A tyrosine on a helix of the target, an archaeal DUF1653 domain-containing protein, lay at the centre of the modelled site, flanked by arginine-bearing strands and by loops. All structures and effects below were computed, with prediction rather than an assay deciding each outcome.

Target sequence: MKIKVFGGLVHFKGKRYRAIIATTSQKRVIEIFKNKDIWMSLYEIRNYWTETVNKFEVALALSEPDTIFYTESFSYNKRNYIKLI

Starting 92-residue minibinder: MSRVAKRKIRIILNLIGLLVPKLGEERRRAIRERLSKISAEKVQEILIELHEYVDIPPSPEEARRYREYAEKNAKENERIVEEIIDKVIRSN

Predicted complex (target, then binder):
């Protein structure tokens, strides 16, 4: 299976974040979030999430597959992603 | 155009649809054309900047309520969308 880097908007703890995950499928994105007590619907993922072409995001997410990285910054050039533990 | 690029443009149009629910098909088509003519990096930049202004409905059922709210602010939302697209396209 091919690993893809998905990105999109997620809401948790009262704030909006952009999140990225390197994983194999949309269903895996949902499972990974569920493991962190963050519930995402297939509707949200299918309609509002997509692969990223940002080279920094790709490199960061691929460095640790199946890991959520998130930021409150909505700028293309920001590099302040935090790993969700 | 690649499948990944087509999907990204579709996701941008979905996000714009949350802000401007009554965006007509002609205007939707015009935006799609503009996005297809710029670099993948600029398309990605527009996508990310739109995140600041949207709330994502968790289901189609909730989308109706979100649409009603967006319609009350349609003029401002349309200005924001056009401003983001114009700004990114003009950037070097």

The binder met this tyrosine, Tyr48, with its first helix and the loop after its third helix, while the third helix lay against the target's Arg18, Phe74 and Tyr76. Each trial made one or more swaps in the incumbent, the best binder so far.

The first trial combined Asn14Gln, Leu47Tyr, Glu49Tyr and Pro60Leu. Asn14 had hydrogen-bonded to the target's Asn47 backbone and rested on Tyr48, Pro60 had lain against Tyr43, and the other two had grazed Thr50 and Phe74. The predicted binding outcome, relative to the incumbent, was a large loss. No reliable pose emerged, and no single swap could be blamed.

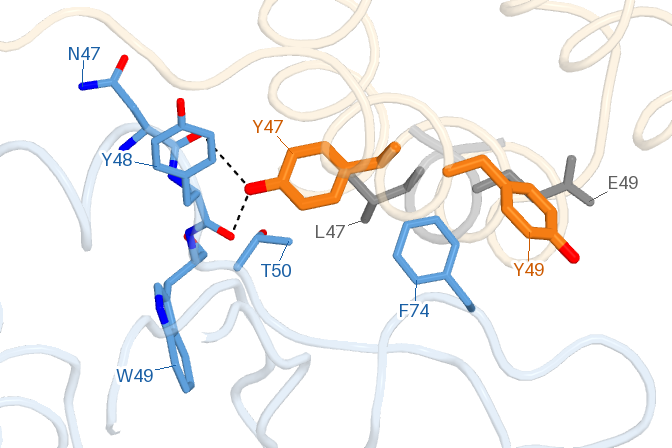
Leu47Tyr and Glu49Tyr near target Thr50 and Phe74, with old side chains gray, new ones orange and target residues blue. The close-ups each come from a single predicted structure, whose polar contacts are dashed; the discussion ignores those that don't recur across predictions.

Ala63Glu changed a fourth-helix residue that had only brushed the target's Tyr43. The prediction registered a severe regression, and the binder could not be placed with confidence. So slight a contact explained little, though a larger, charged side chain may have fitted poorly beside the ring.

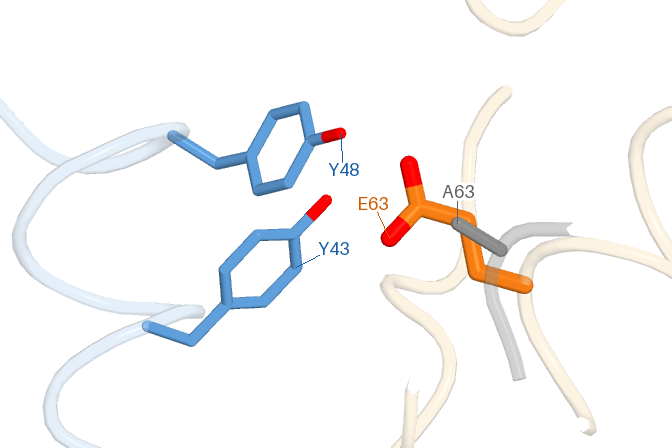
Ala63Glu, laid onto the earlier pose, with target Tyr43 and Tyr48.

Pro58Gly altered the binder's loop where its backbone hydrogen-bonded to the target's Ser41. There was reason to expect much weaker binding. The model settled on no dependable pose, perhaps because the loop needed the proline ring to hold its shape.

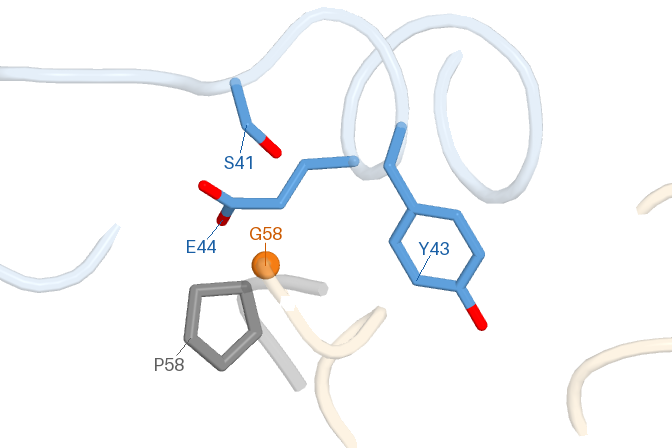
Pro58Gly, laid onto the earlier pose, with target Ser41, Tyr43 and Glu44.

Asp55Ser, in the same loop, replaced the salt-bridge partner of the target's Arg16. What it did to predicted binding was weaken it sharply. The pose became uncertain, suggesting that a short, neutral hydroxyl could not stand in for the carboxylate.

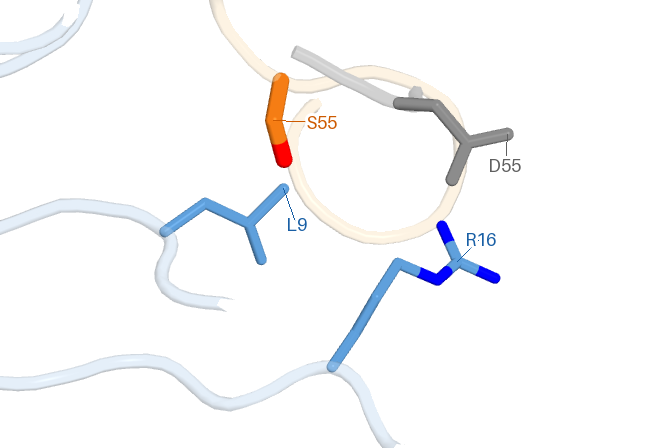
Asp55Ser, laid onto the earlier pose, with target Leu9 and Arg16.

Arg7Ala, Leu18Ala, Glu52Gln and Pro60Leu came next. Arg7 had hydrogen-bonded to the target backbone at Ile45, Arg46 and Trp49. Leu18 had touched Tyr48, Glu52 had met Arg16 and Phe74, and Pro60 had covered Tyr43. The computed outcome was a heavy loss, with no trustworthy pose. The alanines presumably gave up both polar and nonpolar contact, though their effects were not isolated.

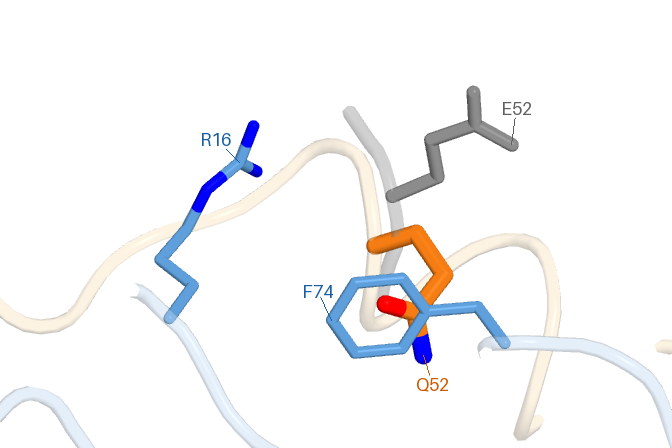
Glu52Gln, laid onto the earlier pose, with target Arg16 and Phe74.

Arg7Trp changed that first-helix arginine alone, which had also leaned on the target's Thr50. The variant fell far behind the incumbent in predicted binding. Tryptophan still reached Thr50 but made none of the backbone hydrogen bonds. Arginine probably suited this spot because its guanidinium can donate to several carbonyls at once, as carbonyls exposed at a helix end invite.

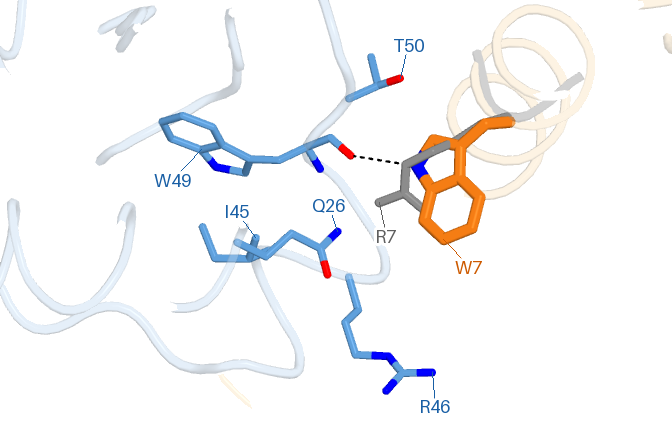
Arg7Trp with target Ile45, Arg46, Trp49 and Thr50.

Asn14Leu, Leu15Val, Gln44Trp and Ile56Asn were tested together. The binder's Asn14, Leu15 and Ile56 had all contacted the target's Tyr48, while Gln44 had hydrogen-bonded to the Val53 backbone and nestled against Thr52 and Tyr76. Binding was expected to be far weaker. No credible pose remained, plausibly because the set disturbed both hydrogen bonding and the tyrosine's nonpolar cover.

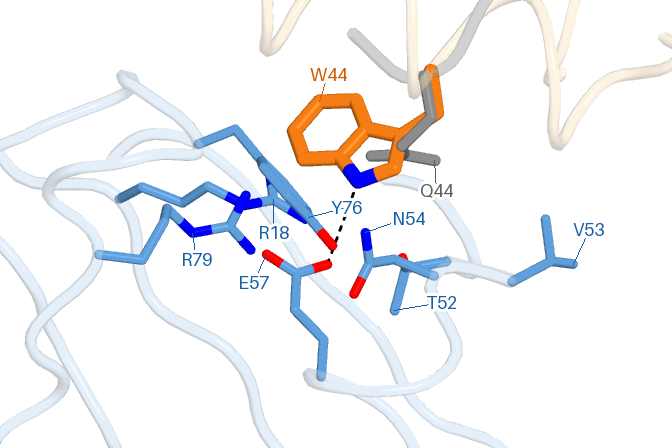
Gln44Trp with target Thr52, Val53, Glu57 and Tyr76.

Leu15Phe and Leu18Arg replaced two leucines resting on the target's Tyr48, accompanied by Ala40Lys and Glu41Lys at the fringe near Val53 and Tyr76. Together they greatly weakened modelled binding. The complex could not be reliably posed. Crowding at the tyrosine or added positive charge facing a target rich in basic residues could have been responsible.

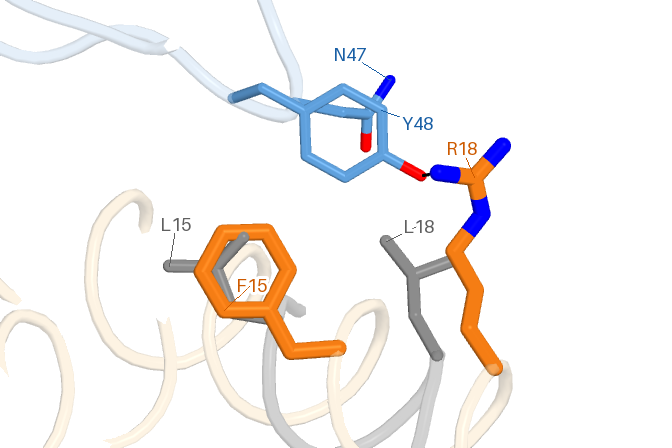
Leu15Phe and Leu18Arg with target Asn47 and Tyr48.

Glu45Ser shortened a third-helix side chain lying on the target's Tyr76. The predicted outcome against the incumbent was a loss. Serine kept that contact, while the binder's Gln44 traded its hydrogen bond to the Val53 backbone for one to Thr52. The missing length or negative charge may have mattered.

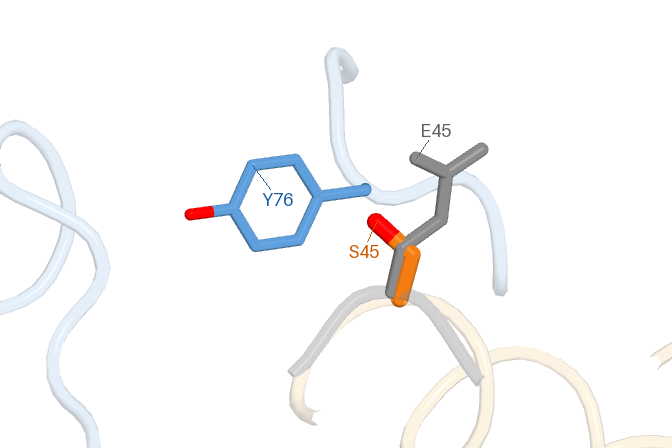
Glu45Ser with target Tyr76.

The next trial joined Ile11Val, Ala40Glu, Glu52Gly and Lys87Arg. Ile11 had sat against the target's Asn47, Tyr48 and Thr50, and Ala40 had skimmed Val53. Glu52 had touched Phe74 and bonded to Arg16 through its backbone, while Lys87 had no lasting contact. The prediction showed an improvement, and all four swaps were carried forward.

Val11 kept Tyr48 and Thr50, Glu40 settled onto Val53, and Gly52 retained the backbone bond but left Phe74. The binder's Gln44 gained hydrogen bonds to the target's Thr52 and Glu57, while its His51 lost contact with Arg18. Smaller side chains at 11 and 52 may have improved the seating, but credit belonged to the set.

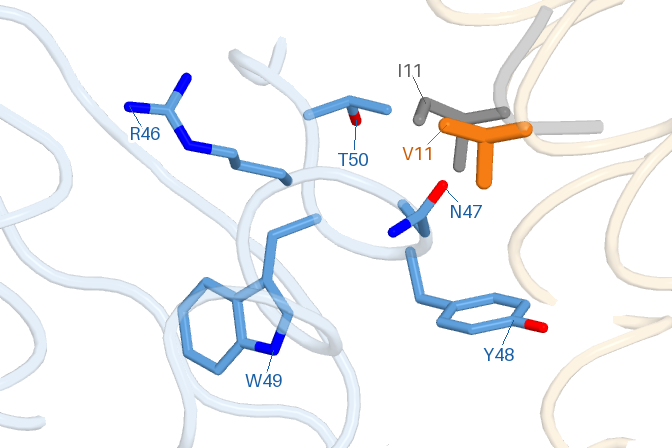
Ile11Val with target Asn47, Tyr48 and Thr50.

Glu45Gln removed the charge from the residue on the target's Tyr76 while preserving its size. There was reason to expect weaker binding than the new incumbent's. Glutamine still lay on Tyr76, although the binder's Ile48 slipped off Ser75. Since serine had also lost ground, the negative charge seemed the likeliest asset, even without a salt bridge.

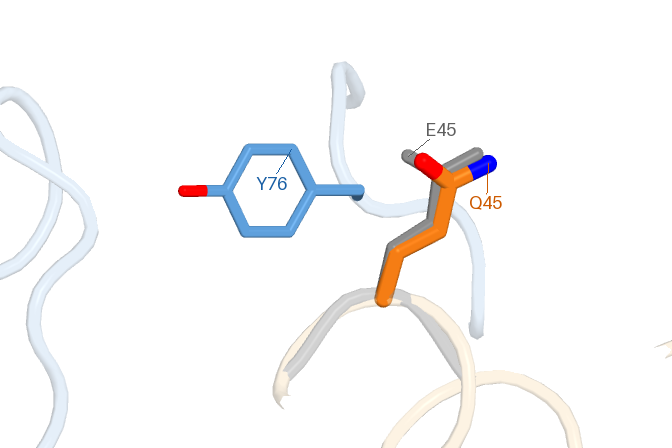
Glu45Gln with target Tyr76.

Leu18Val, Glu49Asp, Asp55Ser and Ser59Asp followed. Leu18 had contacted the target's Tyr48 and Asp55 had paired with Arg16, while Glu49 and Ser59 were marginal to Phe74 and Tyr43. Their joint effect was to weaken predicted binding greatly. Val18 stayed on Tyr48, but Ser55 offered Arg16 only a hydrogen bond, and the binder's Gln44 lost its bonds to Thr52 and Glu57. The broken salt bridge was a likely contributor, given the earlier result for Asp55Ser alone.

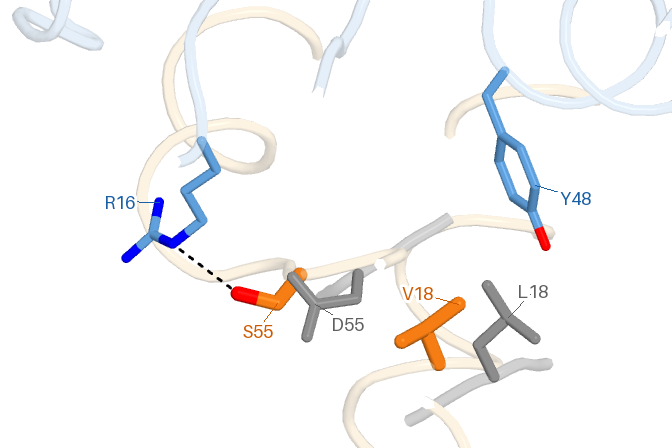
Asp55Ser and Leu18Val with target Arg16 and Tyr48.

Pro58Ile revisited the loop residue bonded to the target's Ser41. The modelled outcome was a large loss. The backbone hydrogen bond survived, but the binder's Ile56 lost contact with the target's Glu44. With both glycine and isoleucine disfavored, proline's value probably lay in constraining the loop.

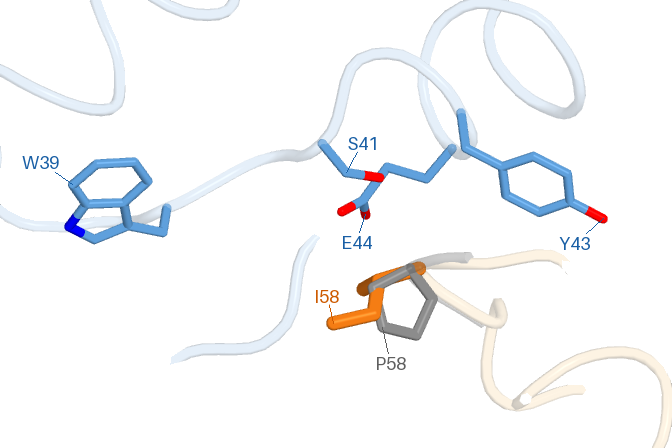
Pro58Ile with target Ser41, Tyr43 and Glu44.

Gly52His added a ring at the end of the third helix, where the binder's backbone bonded to the target's Arg16. The prediction marked a steep regression from the incumbent. That bond persisted, but the binder's Gln44 came off Tyr76 and its Ile48 off Ser75. The added bulk may have nudged the helix away from that target loop.

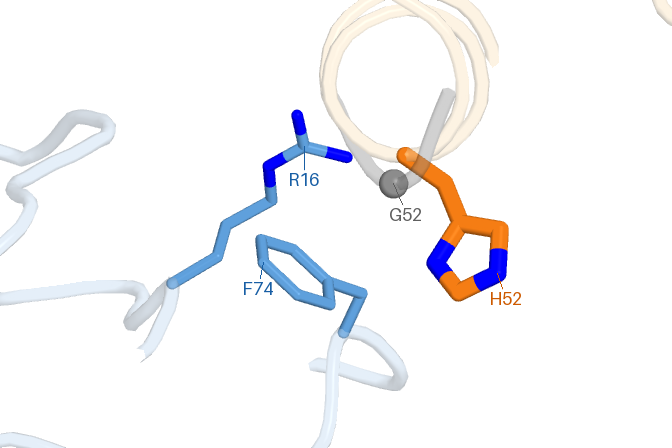
Gly52His with target Arg16 and Phe74.

Arg7Thr, Gly52Ile, Val54Trp and Ser59Tyr were introduced together. Arg7 had held the target's backbone carbonyls, Gly52 and Val54 had made backbone bonds to Arg16, and Ser59 had grazed Tyr43. Much weaker binding was expected. The binder shifted, with Ile52 now on the target's Thr71 and Ser73, Tyr59 on His11, and Thr7 scarcely reaching Thr50. The new contacts apparently could not replace the lost hydrogen bonds at 7, 52 and 54.

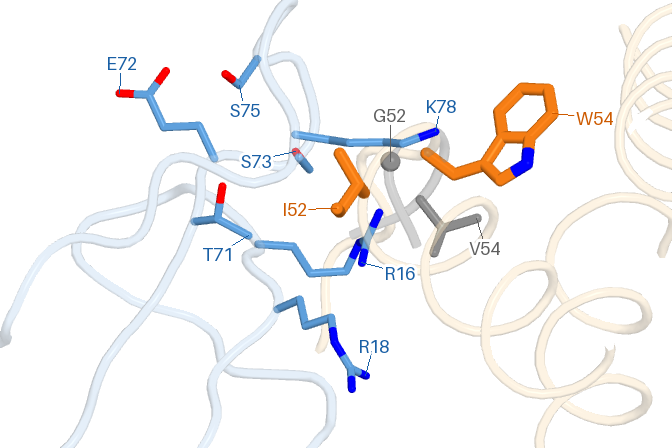
Gly52Ile and Val54Trp with target Arg16, Thr71 and Ser73, the old binder laid onto the new pose.

Leu18Val, Gln44Glu, Glu45Asp and Ile48Val formed the next set. Leu18 had touched the target's Tyr48, Gln44 had bonded to Thr52, Val53 and Glu57, and Glu45 had lain on Tyr76. Ile48 had spanned Arg18, Phe74, Ser75 and Tyr76. The swaps markedly weakened computed binding. Glu44 formed a salt bridge with Arg18 but sat close to the like-charged Glu57. Val18 hardly reached Tyr48, and Val48 lost Ser75 and Tyr76. Repulsion and thinner packing may have outweighed the new ion pair.

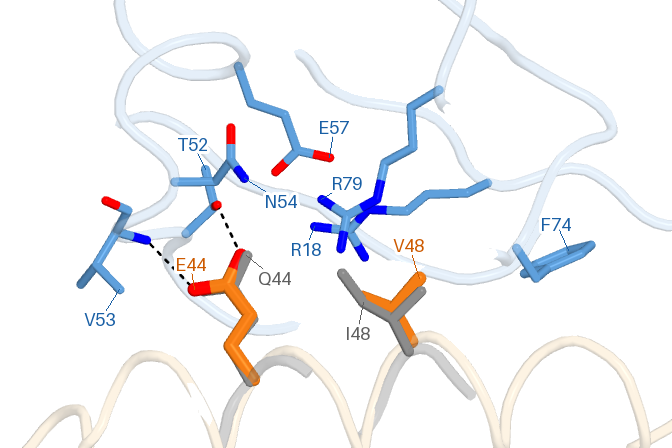
Gln44Glu and Ile48Val with target Arg18, Thr52, Glu57 and Phe74.

His51Glu changed a third-helix residue set against the target's Gly8, Leu9 and Phe74. The predicted binding outcome was a gain, and this variant became the incumbent. The glutamate kept Leu9 and Phe74 and formed a salt bridge with the target's Arg18, although the binder's Gln44 lost its bond to Glu57. Glutamate likely suited the pocket because its methylenes could pack while its carboxylate met the arginine.

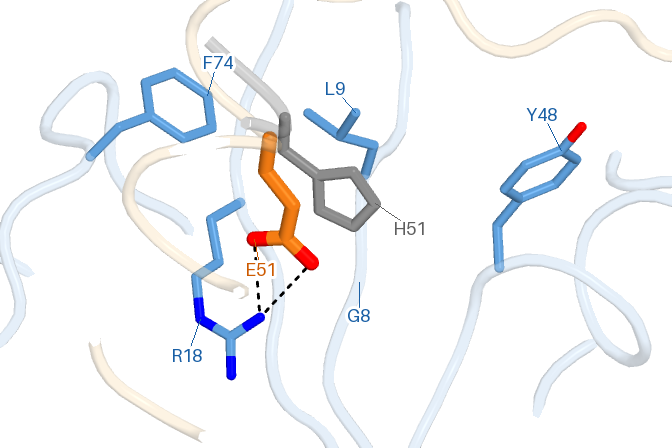
His51Glu with target Leu9, Arg18 and Phe74.

Val4His altered the start of the first helix, where valine had rested on the target's Glu51. The prediction showed essentially no change, and the incumbent was retained. Histidine made only glancing contact with that glutamate, suggesting that this edge contributed little.

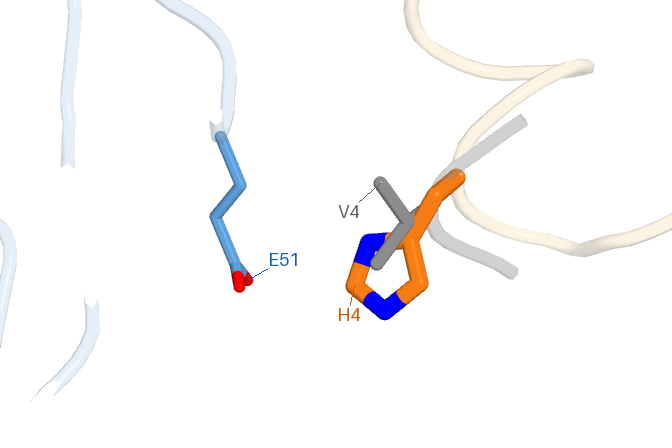
Val4His with target Glu51.

Glu41Leu, Leu47Glu, Ile48Val and Pro58Trp were then combined. Glu41 had brushed the target's Val53 and Tyr76, and Leu47 its Arg18 and Thr50. Ile48 had extended from Arg18 to Tyr76, and Pro58 had bonded to Ser41. There was reason to expect weaker binding. Leu41 gained packing on Val53 and Glu47 on Thr50, but Val48 again fell short of Ser75 and Tyr76. Trp58 made no stable contact, and the binder's Pro57 and Pro60 left Tyr48 and Tyr43. A disturbed loop would fit the other swaps at 58, though this trial did not isolate it.

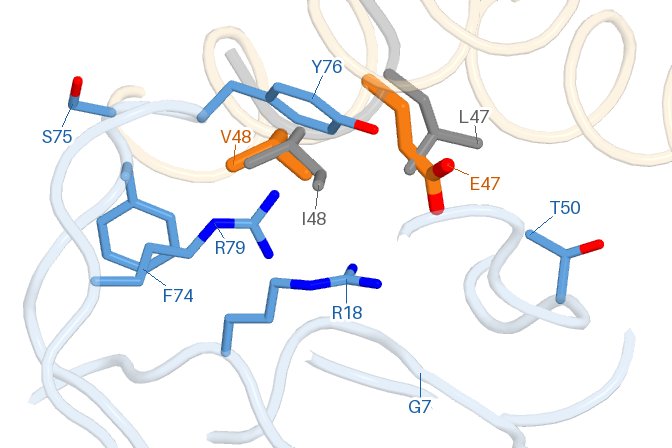
Ile48Val and Leu47Glu with target Arg18, Thr50, Phe74 and Tyr76.

The best design overall carried Ile11Val, Ala40Glu, His51Glu, Glu52Gly and Lys87Arg. Its interface was confidently modelled, and its predicted binding was far better than that of the starting design.

Final sequence: MSRVAKRKIRVILNLIGLLVPKLGEERRRAIRERLSKISEEKVQEILIELEGYVDIPPSPEEARRYREYAEKNAKENERIVEEIIDRVIRSN

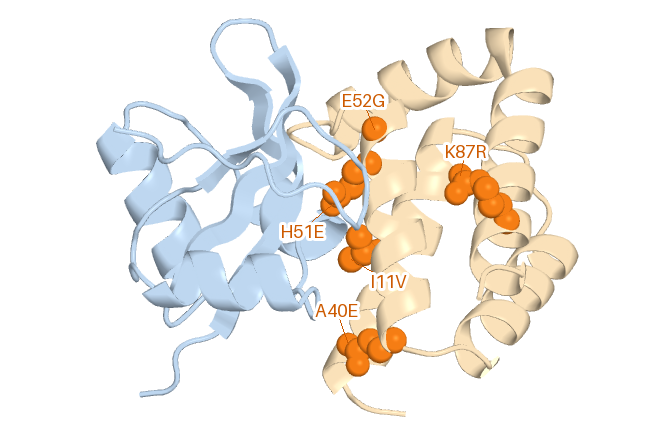
The final complex, with the target pale blue, the binder pale orange and side chains that differ from the start as orange spheres.

On the evidence of single swaps, the predictions favored a binder with acidic partners for the target's strand arginines: Asp55 for Arg16 and Glu51 for Arg18. They also favored Arg7 against the target's backbone carbonyls, Glu45 on Tyr76, a rigid Pro58, and small residues at 52 and 63. Position 4 appeared tolerant.

With less direct support, they favored surrounding the target's Tyr48 with the binder's Val11, Leu15, Leu18, Ile56 and Pro57, and keeping Asn14 and a neutral Gln44 as hydrogen-bonding amides. Ile48 had the reach to span the target's Arg18, Phe74 and Tyr76. The predictions argued against neutralizing the acids at 45 and 55, replacing Arg7 or Pro58, or adding bulk at 52 or 63. From combined swaps only, they also cautioned against shortening Leu18 or Ile48, placing an acid beside the target's Glu57, or adding positive charge to the binding face.